A minibinder against the FluMu N-terminal domain-containing protein of Laribacter hongkongensis

The surface covered by the binder centred on two loops and the strands beside them, where leucines and a proline lay among charged side chains. It belonged to the Mu-like prophage FluMu N-terminal domain-containing protein of Laribacter hongkongensis. All structures and outcomes here are predictions from a structural model, plausible but never checked by experiment.

Target sequence: MAVAKKPATPKDGAEAAPDVVAVQVRALTERFRRAGREFTREPVMIPRNHLSDAELKQLLDEPLLAVEIVAGEV

Starting minibinder, 87 residues: SNLDVNDPATQRMIRYIVRKLREFILNALDSGEGSDADVAAIVREILAHAKSKGGKRFAKRVAQGLLADAKGFSPEVLAVLRAVAND

Folding the sequences together gives this model.
Amino acid sequence: MAVAKKPATPKDGAEAAPDVVAVQVRALTERFRRAGREFTREPVMIPRNHLSDAELKQLLDEPLLAVEIVAGEV
Amino acid sequence: SNLDVNDPATQRMIRYIVRKLREFILNALDSGEGSDADVAAIVREILAHAKSKGGKRFAKRVAQGLLADAKGFSPEVLAVLRAVAND
Repeated sequence: MAVAKKPATPKDGAEAAPDVVAVQVRALTERFRRAGREFTREPVMIPRNHLSDAELKQLLDEPLLAVEIVAGEV
Repeated sequence: SNLDVNDPATQRMIRYIVRKLREFILNALDSGEGSDADVAAIVREILAHAKSKGGKRFAKRVAQGLLADAKGFSPEVLAVLRAVAND
């Protein structure tokens, strides 16, 4: 009875704006811990679904992290 | 947007950044790794990031906070701090 069915398509007709798919994060100093993660000056890509809303906010609010939103395009 | 530098929460954030940057600058000196110019470039980048997040006065207050206790800072770091603090 197990149906291994993935959502094949997003809802049609509703997409005009990009969706956040990931964030690229780097520390502005050499080492920095935030949101349960350790960062260096080398950028890392974190998929959006690996972050809670609270964790994303913590990263975006941290003045010692450079956070870049990666959006999907239609 | 511009943060209100007189707001207590903003002042706490300024002190946080100042503490973390001072730690970074002094640890770089202690380790002997990286040039003074490299450290100064990182400090410049962080102050530019602060300006983009909190505005010119916010970045100035961070630089002024670092200058208030700059023992051991290199001339290159001091030049960056003074440029921002006096902008």

Each round mutated the best design so far, called the baseline. Round 1 changed binder isoleucine 17 to histidine in helix 1. The isoleucine had no assignable partner, because the starting design could not be placed reliably on the target. The variant scored far above the start and became the baseline. His17 packed against target Pro63, and a flat ring probably suited the face of the proline better than a branched aliphatic side chain.

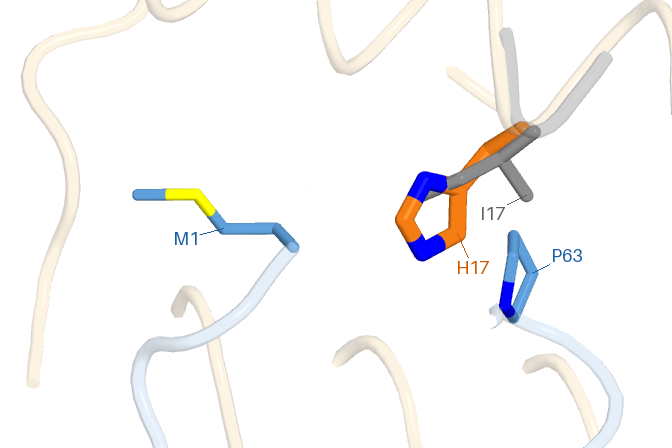
Isoleucine 17 (gray) to histidine (orange), with target Met1 and Pro63 (blue) and the old binder laid onto the new pose. Only one of the repeated predictions is pictured each time, with dashes for its possible hydrogen bonds; the text counts only contacts that most of the models share.

Round 2 changed aspartate 38 to arginine in helix 2, where the aspartate had made no lasting contact. The mutation scored above the baseline and was kept. Arg38 formed a salt bridge with target Glu30, and binder Ile42 gained packing against that glutamate. Pairing opposite charges apparently outweighed the nearness of positive target Arg41.

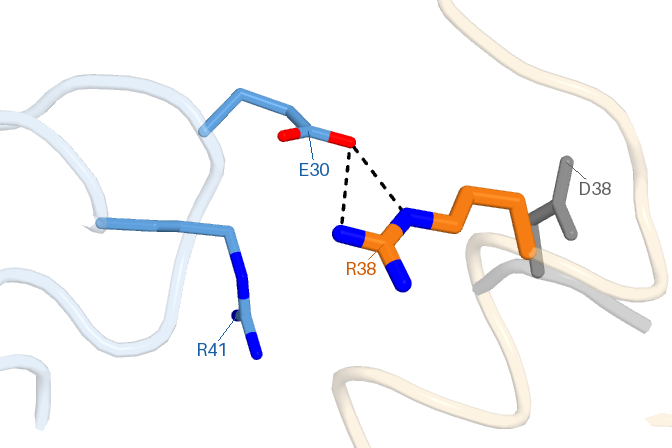
Aspartate 38 to arginine, with target Glu30 and Arg41.

In round 3, isoleucine 46 to threonine altered a helix 2 residue that rested on target Leu28 and Leu64. The result scored far below the baseline. Thr46 reached only Leu28, and binder Ile42 lost target Glu30. The smaller, more polar side chain probably left the leucines poorly covered.

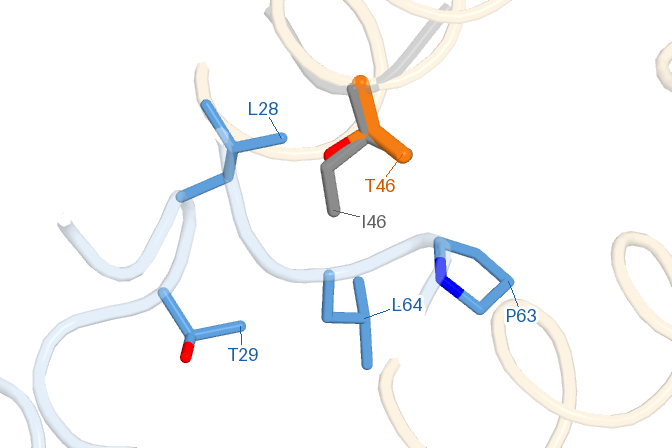
Isoleucine 46 to threonine, with target Leu28, Thr29, Pro63 and Leu64.

Round 4 combined lysine 20 to tryptophan with glutamate 45 to aspartate. Lys20, in helix 1, had formed a salt bridge with target Glu62 and touched Pro63. Glu45, in helix 2, had formed salt bridges with target Arg26 and Arg41 while lying against Leu28. The pair scored far below the baseline, and the binder had no dependable placement. Removing the positive charge, shortening the acid, or both could have been responsible.

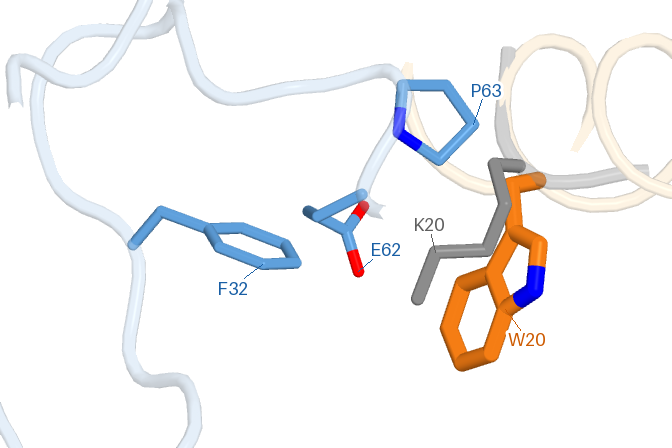
Lysine 20 to tryptophan, laid onto the earlier pose, with target Phe32, Glu62 and Pro63.

Round 5 tried lysine 53 to threonine, at a helix 2 position that only grazed target Val67. It scored far below the baseline. Thr53 made no consistent contact, and binder Ile42 parted from target Glu30. These small changes did not readily explain so large a drop.

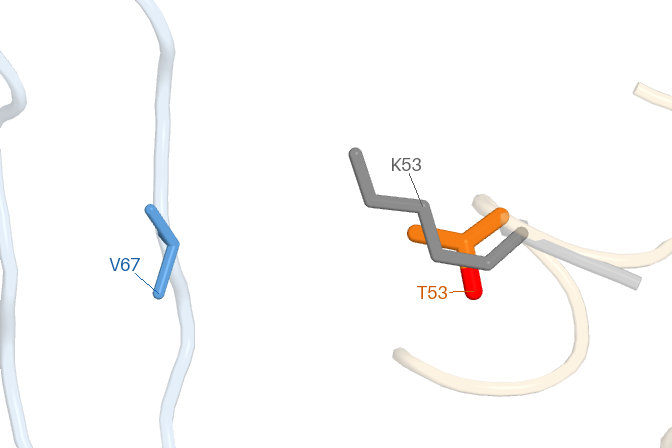
Lysine 53 to threonine, with target Val67.

Histidine 49 to valine, in round 6, replaced a helix 2 ring that lay against target Leu28 and Ala66. The variant scored far below the baseline. Its position on the target became uncertain, perhaps because valine was too short to span those residues and less suited to a helix.

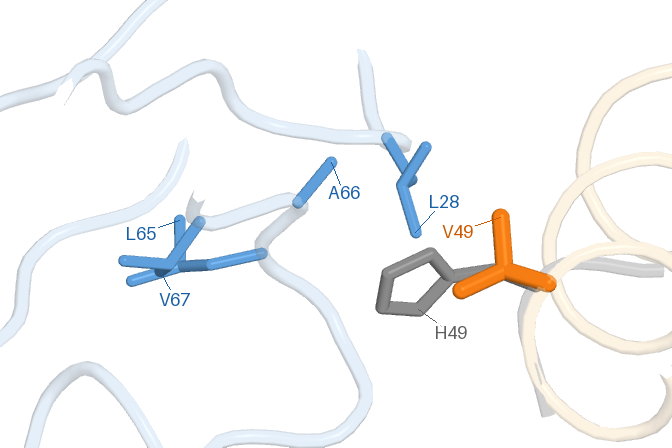
Histidine 49 to valine, laid onto the earlier pose, with target Leu28, Leu65, Ala66 and Val67.

Round 7 paired glutamate 33 to isoleucine with isoleucine 46 to tyrosine. Glu33 sat in a binder loop without a regular partner, whereas Ile46 covered target Leu28 and Leu64. Together the mutations scored far below the baseline and gave no clear binding mode. Tyrosine may have crowded the leucines, though the loop mutation could also have contributed.

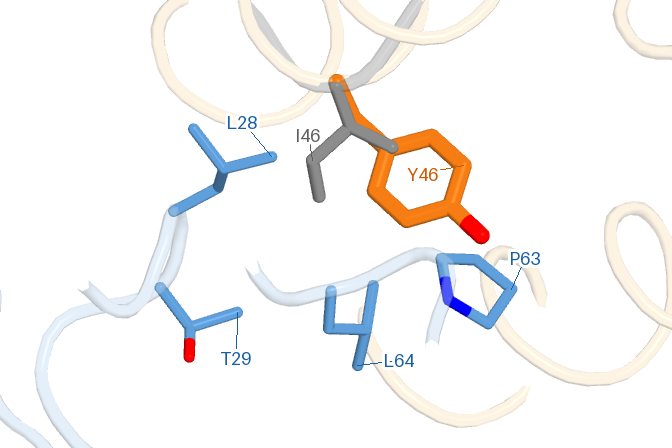
Isoleucine 46 to tyrosine, laid onto the earlier pose, with target Leu28, Thr29, Pro63 and Leu64.

Round 8 changed glutamate 45 to arginine, reversing the charge that paired with target Arg26 and Arg41. This design scored far below the baseline and could not be positioned with confidence. Repulsion between the new arginine and those of the target was the likely cause.

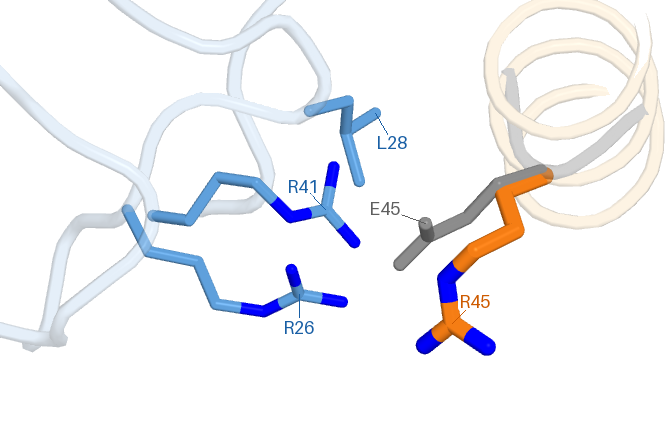
Glutamate 45 to arginine, laid onto the earlier pose, with target Arg26, Leu28 and Arg41.

In round 9, glutamate 33 to tryptophan was made alone, at the loop position with no regular target partner. It scored far below the baseline, leaving the arrangement of the complex in doubt. No lost contact accounted for this, although an effect on the binder's own loop was possible.

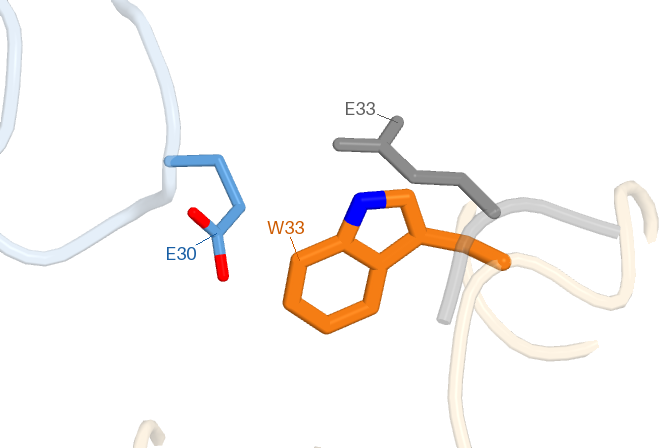
Glutamate 33 to tryptophan, with target Glu30.

Round 10 made two mutations in helix 1, tyrosine 16 to lysine and phenylalanine 24 to asparagine. The tyrosine had leaned on target Pro63 and the phenylalanine on target Thr29. The combination scored far below the baseline, with no reliable fit to the target. Loss of aromatic packing was a plausible reason, but the share of each ring remained unknown.

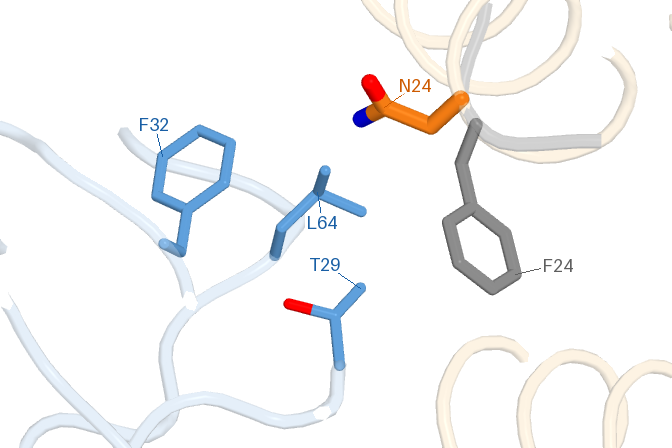
Phenylalanine 24 to asparagine, laid onto the earlier pose, with target Thr29, Phe32 and Leu64.

Round 11 changed isoleucine 42 to arginine, where helix 2 met target Thr29 and Glu30. Scoring far below the baseline, the variant had no settled placement. Despite the nearby glutamate, this site seemed to need compact packing more than a long, charged side chain.

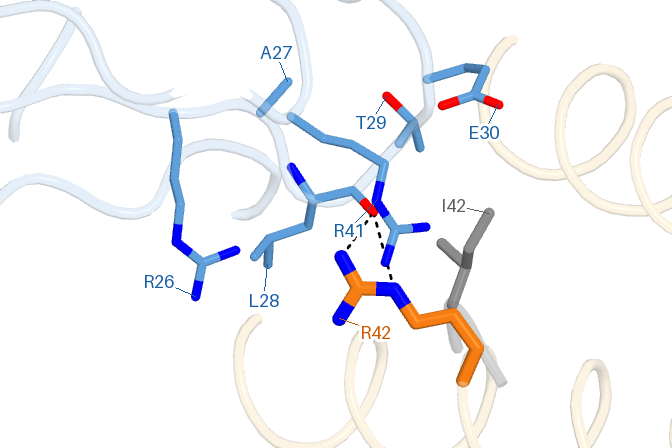
Isoleucine 42 to arginine, with target Arg26 through Glu30 and Arg41.

Glutamate 45 to tyrosine, in round 12, replaced the partner of target Arg26, Arg41 and Leu28. The design scored far below the baseline, and its binding mode was unresolved. A bulky neutral ring apparently could not stand in for a carboxylate beside the arginines.

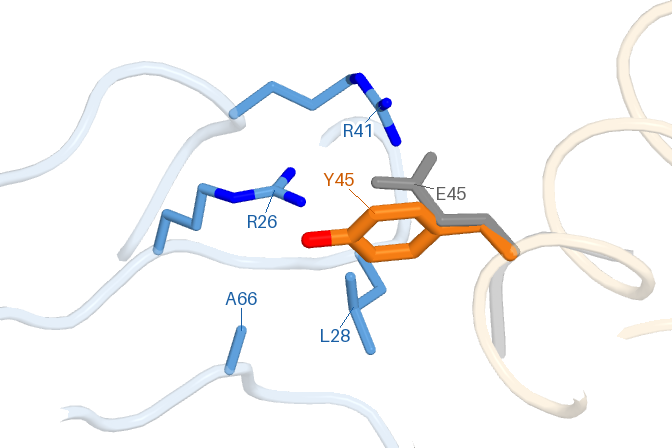
Glutamate 45 to tyrosine, laid onto the earlier pose, with target Arg26, Leu28, Arg41 and Ala66.

Round 13 changed lysine 20 to tyrosine, at the position contacting target Glu62 and Pro63. This single mutation scored far below the baseline and yielded no trustworthy complex. The salt bridge probably mattered more than any packing a ring could offer, a reading consistent with the tryptophan variant of round 4.

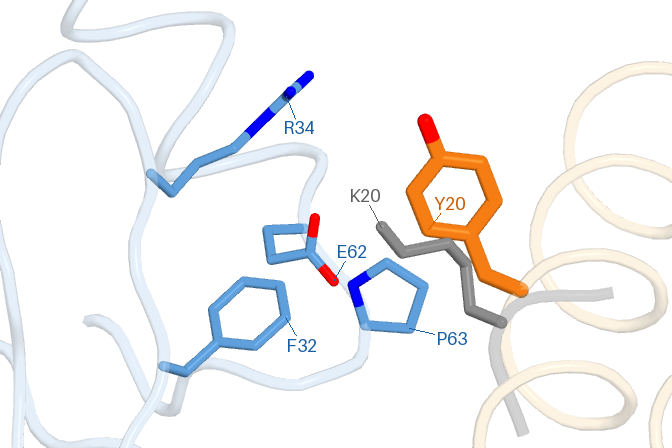
Lysine 20 to tyrosine, with target Phe32, Arg34, Glu62 and Pro63.

Round 14 joined histidine 17 to valine with arginine 38 to threonine. The histidine had rested on target Pro63, and the arginine had paired with target Glu30. The double mutant scored far below the baseline and lacked a well-defined position. It gave up both features introduced in the first two rounds, so either loss may have contributed.

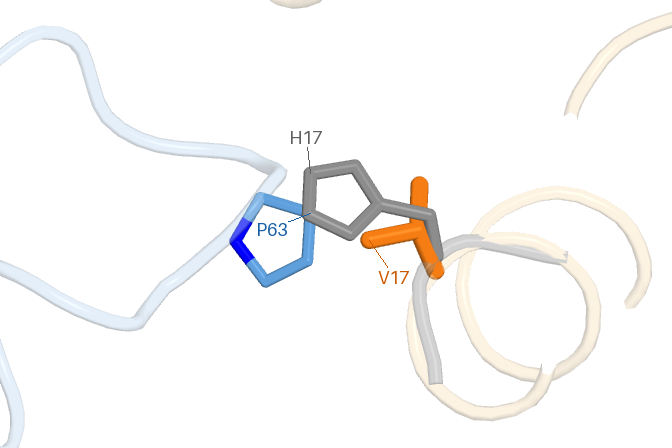
Histidine 17 to valine, laid onto the earlier pose, with target Pro63.

Round 15 altered neighbours, glutamate 45 to glutamine and isoleucine 46 to threonine. Between them they had engaged target Arg26, Arg41, Leu28 and Leu64. The variant scored far below the baseline and could not be placed securely. Thr46 alone had also fared badly but retained a pose, which suggested an added cost from neutralising Glu45.

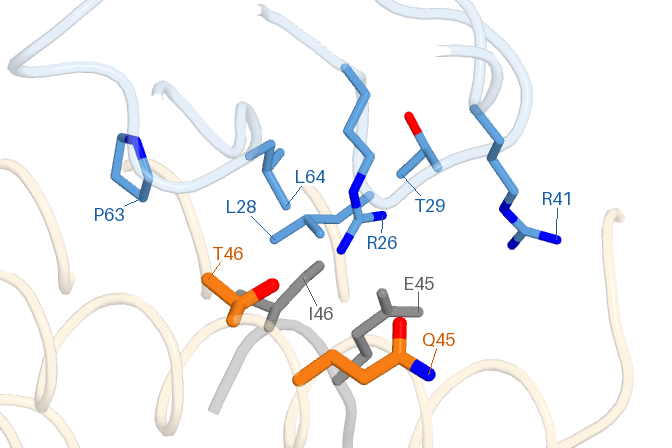
Isoleucine 46 to threonine and glutamate 45 to glutamine, with target Arg26, Leu28, Thr29, Arg41, Pro63 and Leu64.

Round 16 combined phenylalanine 24 to tyrosine with glycine 54 to tyrosine. Phe24 had touched target Thr29, while Gly54, in helix 2, had no lasting contact. The pair scored above the baseline, and both mutations were carried forward. Tyr24 stayed against Thr29, Tyr54 brushed target Leu60, and binder Lys53 gained a hydrogen bond to the backbone of that leucine. This bond, or a steadier helix without glycine, may have helped, but neither mutation was tested alone.

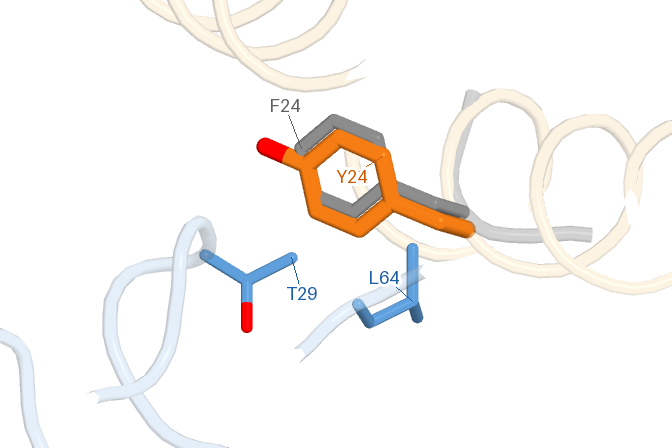
Phenylalanine 24 to tyrosine, with target Thr29 and Leu64.

Round 17 changed histidine 49 to methionine, over target Leu28 and Ala66. It scored below the new baseline. Met49 kept the same partners, and binder Lys20 added packing against target Phe32, so the contacts did not explain the decline. The histidine ring may have fitted better than either flexible methionine or short valine.

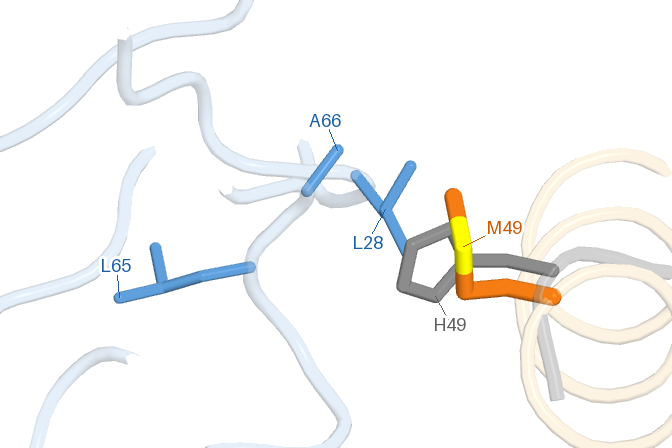
Histidine 49 to methionine, with target Leu28, Leu65 and Ala66.

In round 18, arginine 38 to phenylalanine replaced the side chain paired with target Glu30 and close to Arg41. The variant scored below the baseline. Phe38 packed against Glu30, but binder Ile42 lost that contact, and binder Glu33 came near the like-charged Glu30. The site appeared to prefer a positive charge to packing alone.

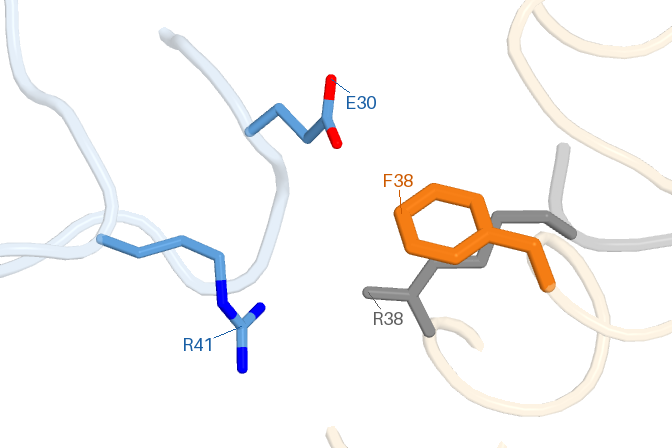
Arginine 38 to phenylalanine, with target Glu30 and Arg41.

Round 19 paired histidine 17 to tyrosine with arginine 38 to glycine, changing partners of target Pro63 and Glu30 respectively. This design scored below the baseline. Tyr17 still lay on Pro63, whereas Gly38 made no regular contact and binder Ile42 slipped from Glu30. The missing salt bridge was a plausible cause, although the effects of the mutations could not be separated.

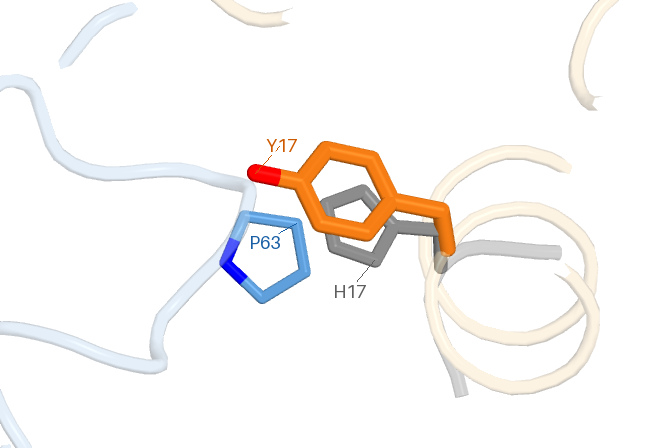
Histidine 17 to tyrosine, with target Pro63.

The best design overall came from round 16 and carried isoleucine 17 to histidine, phenylalanine 24 to tyrosine, aspartate 38 to arginine and glycine 54 to tyrosine. It scored far above the start, and its interface was predicted with confidence.

Final sequence: SNLDVNDPATQRMIRYHVRKLREYILNALDSGEGSDARVAAIVREILAHAKSKYGKRFAKRVAQGLLADAKGFSPEVLAVLRAVAND

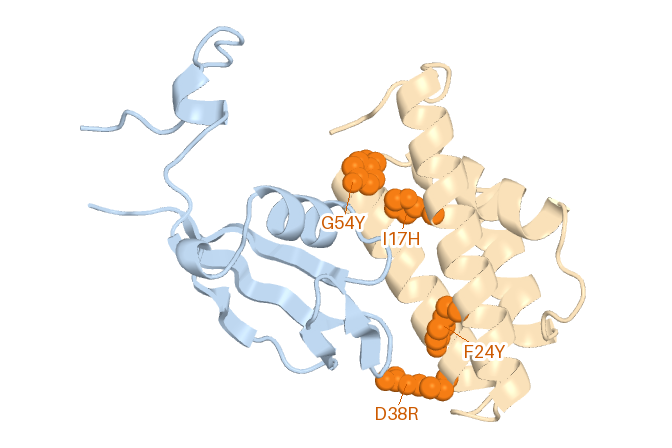
The whole final complex, with the target pale blue, the binder pale orange and side chains that differ from the start as orange spheres.

The predictions favored a binder that covered the target's nonpolar residues and matched the charges around them. On helix 2, that meant Ile46 on target Leu28 and Leu64, His49 on target Leu28 and Ala66, and Ile42 on target Thr29 and Glu30. Among charged binder residues, they favored Glu45 for target Arg26 and Arg41, Arg38 for target Glu30, and Lys53 for the backbone of target Leu60. On helix 1, the preferred arrangement set rings at positions 16 and 17 against target Pro63, Lys20 against target Glu62, and an aromatic residue at 24 against target Thr29. Tyrosines at binder positions 24 and 54 were supported only as a pair.

The changes to avoid, by the same predictions, were removing or reversing the binder's charges at 20, 38 and 45, placing polar or charged side chains at 42 and 46, and trading His49 for valine or methionine. Tryptophan at 33 and threonine at 53 were also strongly disfavored, even though the residues they replaced had made little or no contact with the target.